# Mutations in a minibinder designed against RimM

The target was ribosome maturation factor RimM.

Target sequence: MAEVLVGRIGRPHGIRGEVTVEVRTDDPQARFAAGSVLFTDPAAAGPLRVEGSRMSGQIRLVAFAGVSDRDGAEALRGLRLLVDTDDLPQSQDPDEYYDHQLIGLTVRDRSGAVLGEITDVLHPPAAPVLQVGTEAGEVLVPFVAAIVPEVDVAGGFCVVDPPEGMFSPQADPDDAPDAADPG

Starting minibinder: QYYYEGDPIKGDYRPKRDRAPRSLREIAMDIYRRLKRLFEKYDEEMRRIFRELERELLRAFRRKNYFRALRILVRLYKIYVKREREKRERRQ

The two are predicted to dock like this:
């Protein structure tokens, strides 16, 4: 069963059982909609059914079925809230993917040669960056069509057309400052 | 948007592949400008950290070593995300 994190329960809010939730999803309105059933980590604490969700400023507040007072809310503090990836909607945008769809894909070049595997997706501003594990170490690949022209989730791979040298063996990036480099 | 570094369970995020024709240099520079603005709004310790790595970053740009530039930018991004998470946990 593949599960993804959609939030982490924080402090009780008020006296009626609401909790704060640190949001870990790009679609919190759908994930915390009334009636949603969320798994938990640790698993024995759940599942939890959402009764309602609202924003108070920038803070997401959630009420769960059976949790109607502050003591009940306090018992939930720290729980991770999870959904099954099978329950997530498919994007209508052909260039949009969930992180979990990308992580684990085999990275191939245009000839079909295997270069490595996506181990993580990073989210700096401006562009997502794929972290690719290779035999020679980690390679950072911006998620742009010019460098990643094909993504085949069902086939379990993506194709890269990288700038020359991107997948070449490199010295450890943490070894030294640039003092040793010819300038 | 939230940046969630270091959580053992991956969040439900939907990266989008950018179709605009941008070189690696342009991508790295865009990340740099946006990270610079984020760090400038922080305390002096964070701004000092940025300035230290910025010297190495600008050297990488001058040498047209955009792979190294991207590695430094990702390091800055991870520092930013860690501090943002710590700040939220203190408020919680």
């Amino acid at each position: 069963m593949a599960e993804v994190l959609v939030g982490r329960i924080g402090r009780p809010h008020g006296i009626r059982g609401e909790v704060t939730v640190e949001v870990r999803t790009d679609d919190p309105q759908a994930r915390f909609a009334a009636g949603s059933v969320l798994f938990t980590d640790p698993a024995a604490a759940g599942p939890l059914r959402v009764e309602g969700s609202r924003m108070s400023g920038q803070i997401r507040l959630v009420a769960f079925a059976g949790v109607s007072d502050r003591d009940g809310a306090e018992a939930l503090r720290g729980l991770r809230l999870l959904v099954d990836t099978d329950d997530l909607p498919q994007s209508q945008d052909p260039d949009e993917y969930y992180d979990h769809q990308l992580i684990g894909l085999t990275v191939r070049d245009r000839s079909g040669a295997v270069l490595g595997e996506i181990t993580d997706v990073l989210h700096p501003p401006a562009a997502p960056v794929l972290q690719v594990g290779t035999e020679a170490g980690e390679v950072l690949v911006p998620f742009v069509a010019a460098i990643v022209p094909e993504v085949d989730v069902a086939g379990g791979f993506c194709v890269v057309d990288p700038p020359e040298g991107m997948f070449s063996p490199q010295a450890d990036p943490d070894d030294a400052p640039d003092a040793a480099d010819p300038g | 948007q939230y940046y969630y570094e270091g959580d053992p369970i991956k969040g439900d995020y939907r990266p989008k592949r950018d179709r605009a024709p941008r070189s690696l240099r342009e991508i790295a520079m865009d990340i740099y400008r946006r990270l610079k603005r984020l760090f400038e709004k922080y305390d002096e310790e964070m701004r000092r950290i940025f300035r230290e790595l910025e010297r190495e970053l600008l050297r990488a740009f001058r040498r047209k070593n955009y792979f190294r530039a991207l590695r430094i930018l990702v390091r800055l991004y991870k520092i930013y995300v860690k501090r943002e998470r710590e700040k939220r946990e203190r408020r919680q």

All structures and effects on binding described here came from computational prediction rather than laboratory experiment.

## Y13→N + I27→S

The Y13→N + I27→S mutant was predicted to bind about as avidly as the starting design, which remained the baseline. On the binder's strand, Y13 had rested against target R24, T25 and D26 and shared a backbone hydrogen bond with D99. Asparagine instead hydrogen-bonded to D99 and met H123. In helix 1, serine kept isoleucine's contact with target P142 but lost V144.

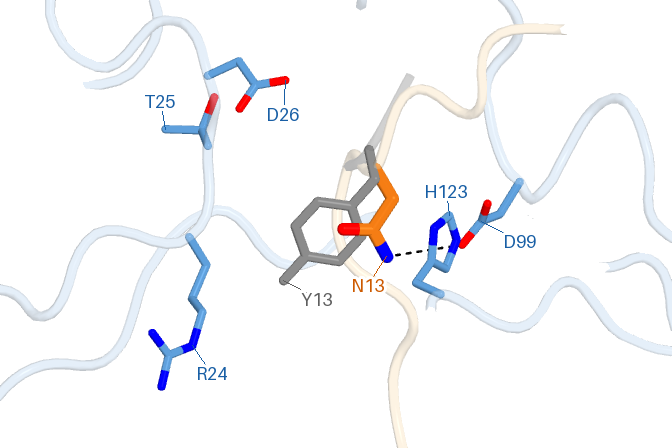
Y13→N near target R24, T25, D26, D99 and H123, with the old side chain gray, the new one orange and target residues blue. Here and below, any dashes link polar atoms that lie close in one sampled model; the discussion ignores those that don't recur across predictions.

## D30→L + R91→D

Our model suggested that D30→L + R91→D left recognition of the target essentially unchanged. D30 in helix 1 had lain against target A126, which leucine only grazed, so the added hydrophobic surface found little to cover. Position 91, at the end of helix 3, had no lasting partner with either charge.

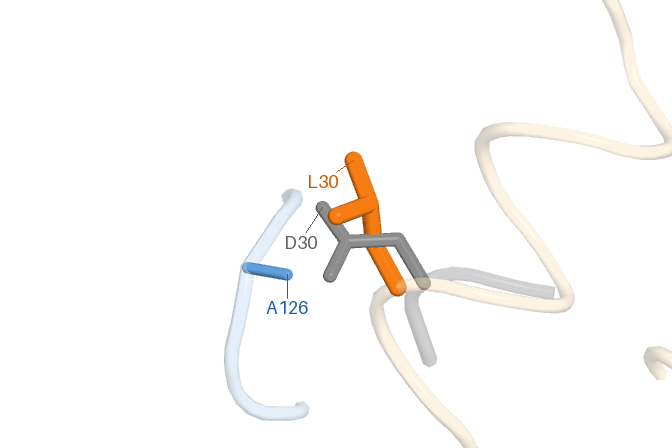
D30→L beside target A126.

## L38→N + E56→S

With L38→N + E56→S installed, the design was expected to be an equivalent binder. Asparagine gave up L38's marginal contact between helix 1 and target P125, while position 56 in helix 2 engaged the target neither before nor after. Both sites appeared peripheral.

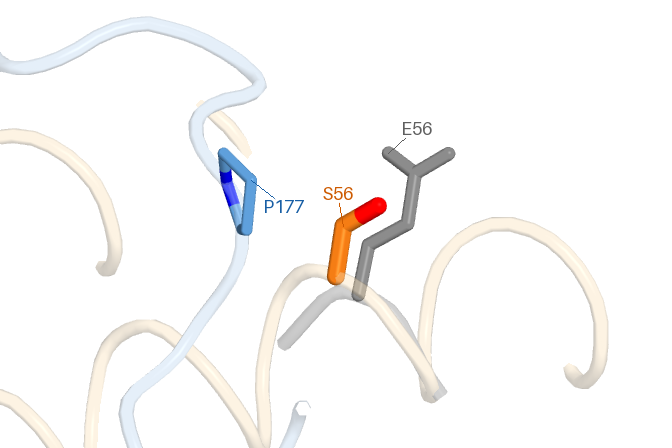
E56→S with target P177.

## L35→F

L35→F was probably indistinguishable from the baseline in predicted affinity. Leucine in helix 1 had contacted target P125, and phenylalanine reached P124 as well. Aromatic rings sit well against prolines, but binder D30 and R34 lost contact with target A126, possibly offsetting any gain.

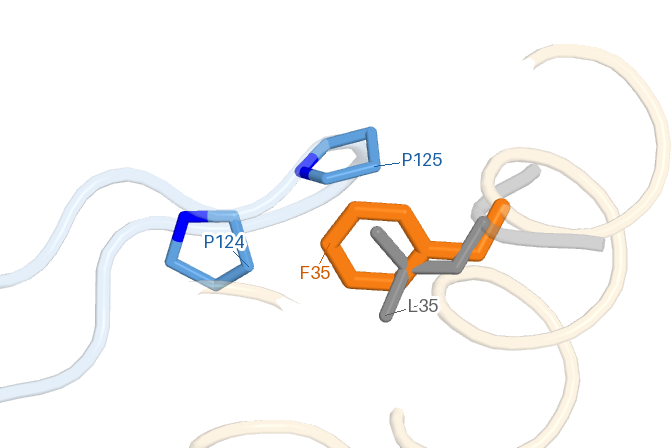
L35→F beside target P124 and P125.

## Q92→E

The Q92→E variant and the baseline were computed to bind about equally. The binder's last residue exchanged a hydrogen bond to target T20 for contact with R11, including a backbone hydrogen bond. The new charge formed no salt bridge.

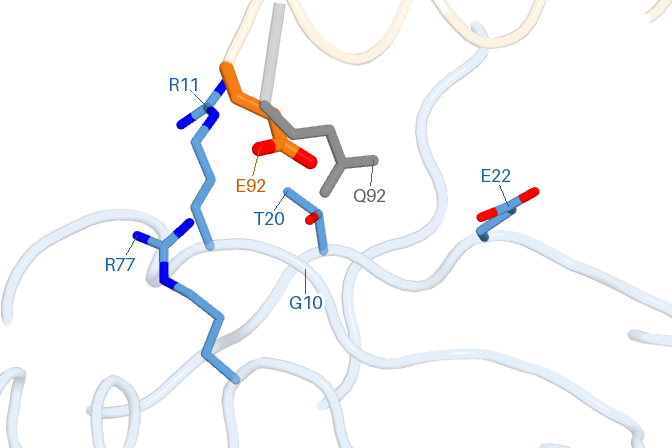
Q92→E near target G10, R11, T20, E22 and R77.

## R68→D

The R68→D mutant was expected to hold the target much as the baseline did. Arginine at this helix 3 position had no consistent partner, and aspartate only brushed target P173, leaving little for the charge reversal to disturb.

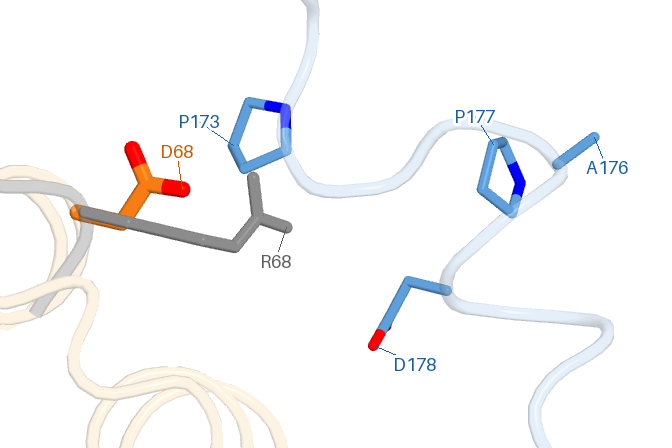
R68→D near target P173, A176, P177 and D178.

## F67→L

The model indicated that F67→L had little effect on recognition. At the start of helix 3, phenylalanine had covered target P163, G165 and M166. Leucine retained the latter two, suggesting that a smaller hydrophobic group sufficed. The starting design was still the baseline.

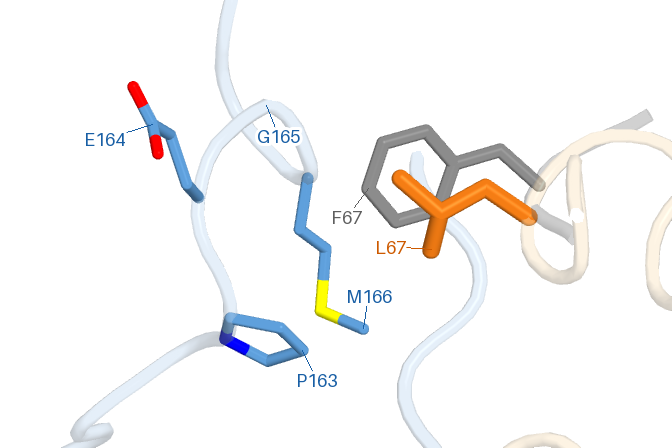
F67→L against target residues P163 to M166.

## P15→A

Carrying P15→A, the design was predicted to be a superior binder, and it became the baseline. Proline in the binder's strand had been surrounded by target Y97, Y98, D99, V121, H123 and P128. Alanine kept the backbone hydrogen bond to Y97 and nestled against P128 and F143. Nearby, binder D12 gained contact with target V6 and a backbone hydrogen bond to T25, and binder Y3 bonded to target D26.

Position 15 thus touched less of the target in the better design. Replacing the rigid ring with a methyl group may have let the strand settle more comfortably into a crowded site.

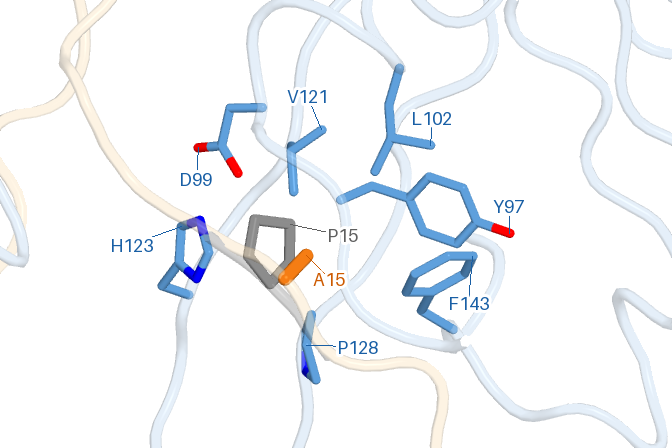
P15→A among target Y97, D99, L102, V121, H123, P128 and F143.

## R68→G

In predicted affinity, R68→G was hard to distinguish from the baseline. In the P15→A background, binder R68 had formed salt bridges with target D172 and D175 and touched D174, whereas glycine merely skimmed P173. These ion pairs with the target's acidic tail seemed dispensable, perhaps because they were exposed to solvent.

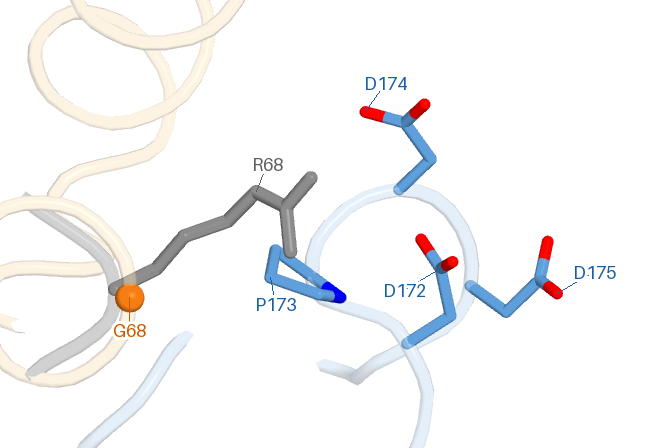
R68→G beside target residues D172 to D175.

## L38→W + R59→F

Set against the baseline, L38→W + R59→F was modelled as binding about the same. Tryptophan made fuller contact with target P125 than leucine had. In helix 2, phenylalanine gave up R59's salt bridge to target D181 and only grazed D174. The mutations may have offset each other, or neither may have mattered much.

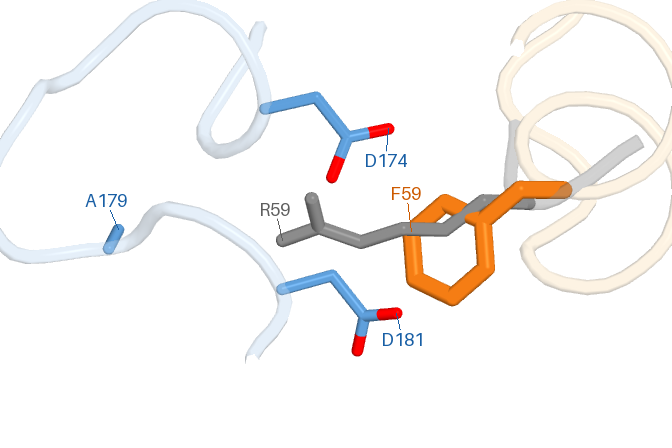
R59→F near target D174, A179 and D181.

## R19→A

The R19→A mutant was predicted to bind with much the same avidity as the baseline. This loop arginine had contacted target A145 and formed a salt bridge with D95, while alanine kept only a faint contact with A145. Binder R17 also paired with D95, which may have made R19 redundant.

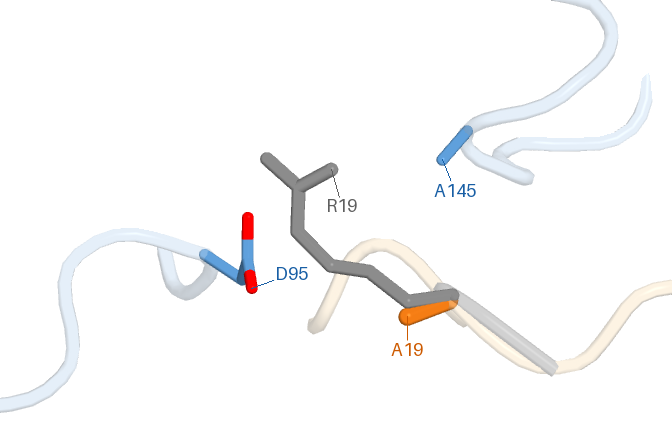
R19→A beside target D95 and A145.

## R22→E + R91→Q

According to the model, R22→E + R91→Q did not appreciably alter recognition, and the P15→A design remained the baseline. Glutamate in the loop before helix 1 lost R22's hydrogen bond to the backbone of target A126. Glutamine preserved the backbone hydrogen bond that R91 now made to target R11, an interaction requiring no particular side chain.

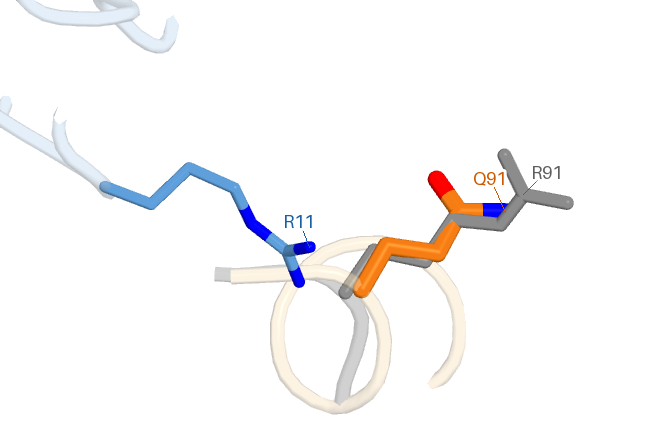
R91→Q beside target R11.

## G11→P + I31→L

With G11→P + I31→L in place, the design was expected to be a stronger binder, and both mutations joined P15→A in the baseline. G11, just before the binder's strand, had only skirted target V4, L5 and R24, whereas proline rested against R24. In helix 1, leucine extended isoleucine's contact with target P124 to P125, which binder L35 relinquished.

The binder's N-terminus also shifted. Y3 left target D26 and H123 for I103 and D120, and Y4 gained a backbone hydrogen bond to D120. Proline may have stiffened the loop and leucine may have fitted the target's prolines better, but neither was tested alone.

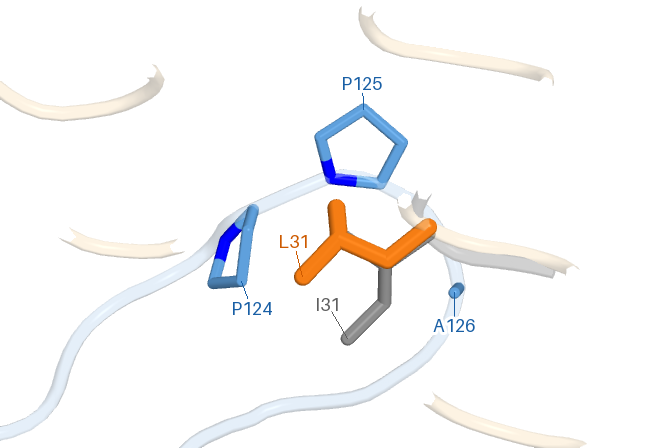
I31→L beside target P124, P125 and A126.

## R14→L + R88→E

R14→L + R88→E was probably a looser binder than the baseline, by prediction, and was discarded. On the strand, R14 had formed salt bridges with target D27 and E96, despite lying near target R31. Leucine kept the backbone hydrogen bond to D26 and contacts with E96 and Y98, but could not pair with acids. In helix 3, R88→E exchanged a salt bridge with target E22 for one with R24, while putting like charges together at E22.

Binder Y3 and Y4 also lost their hold on target I103 and D120. Poorer charge complementarity was a plausible cause, though it could not be assigned to either mutation.

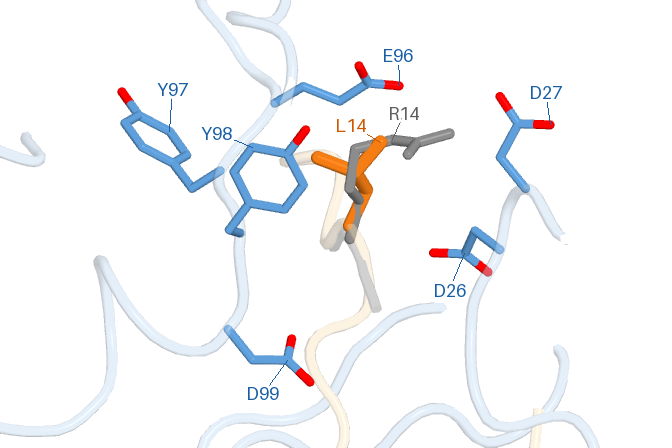
R14→L near target D26, D27, E96, Y97, Y98 and D99.

## D7→I

Compared with the baseline, the D7→I variant was computed to bind more weakly and was not kept. D7, in the N-terminal loop, had touched target L5 and formed salt bridges with R24 and R80. Isoleucine made no sustained contact. The loop rearranged, bringing binder Y2 to target L5 and R24 as Y3 and Y4 lost their contacts with I103 and D120. The carboxylate had probably anchored this loop to the target's arginines.

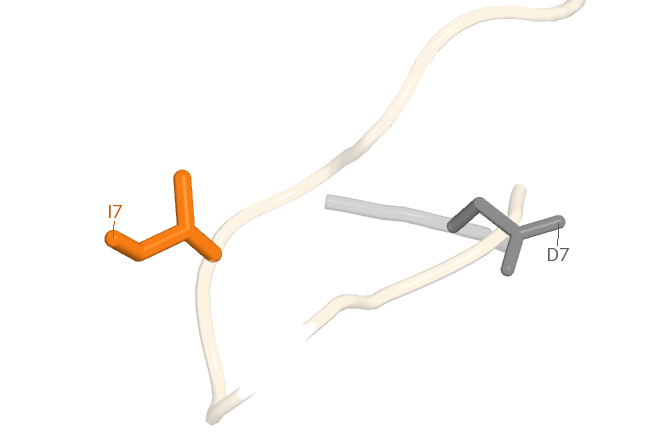
D7→I, with the old binder laid onto the new pose and no target residue close enough to be drawn.

## R75→Y

The R75→Y mutant was expected to bind less avidly than the baseline and was set aside. R75 in helix 3 had formed a salt bridge with target D181, and tyrosine found no stable partner. The lost charge may have mattered, although other salt bridges to this tail had been expendable. The distant contacts of binder Y3 and Y4 with target I103 and D120 disappeared again, so the local change did not fully explain the result.

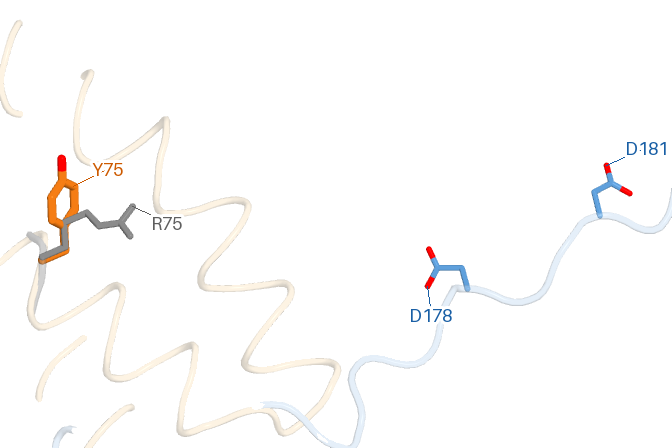
R75→Y near target D178 and D181.

## What RimM asks of a binder

The best design combined G11→P + P15→A + I31→L. It was predicted to bind far better than the starting design, with a confidently modelled interface.

Final sequence: QYYYEGDPIKPDYRAKRDRAPRSLREIAMDLYRRLKRLFEKYDEEMRRIFRELERELLRAFRRKNYFRALRILVRLYKIYVKREREKRERRQ

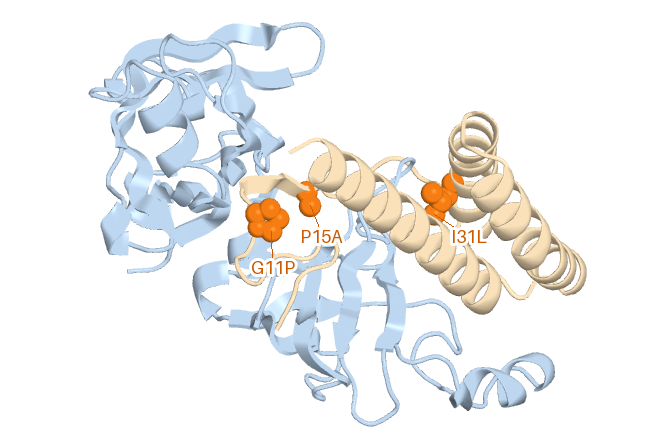
The final complex, with the target pale blue, the binder pale orange and the mutated side chains as orange spheres.

The predictions favored a binder whose residues 10 to 18 ran along the target, forming backbone hydrogen bonds with L5, R24, D26, D95, Y97, D99, F143 and A145. Within this stretch they preferred small alanine to proline at position 15 and, as a pair, proline at 11 with leucine at 31 in helix 1.

Around that segment, the favored design matched the target's charges. An acid at binder position 7, facing target R24 and R80, had the most direct support. Arginine at 75 was preferred to tyrosine, and R14 and R88, facing target acids, were better retained than replaced together. Binder D12 and R17 paired with target R31 and D95 but were never mutated.

The helices supplied mostly nonpolar contacts: binder L31 and Y77 against the target's P124 and P125, L24, L70 and V74 against the surface formed by L122, L140 and P142, and F67, for which leucine also served, near M166. The predictions gave no reward for added bulk at 35 or 38 and tolerated losing arginine at 19, 22, 59 or 68. They argued against replacing the charged residues at 7, 75, or 14 and 88 together with the side chains tried, each of which also coincided with loss of the binder's N-terminal contacts at target I103 and D120.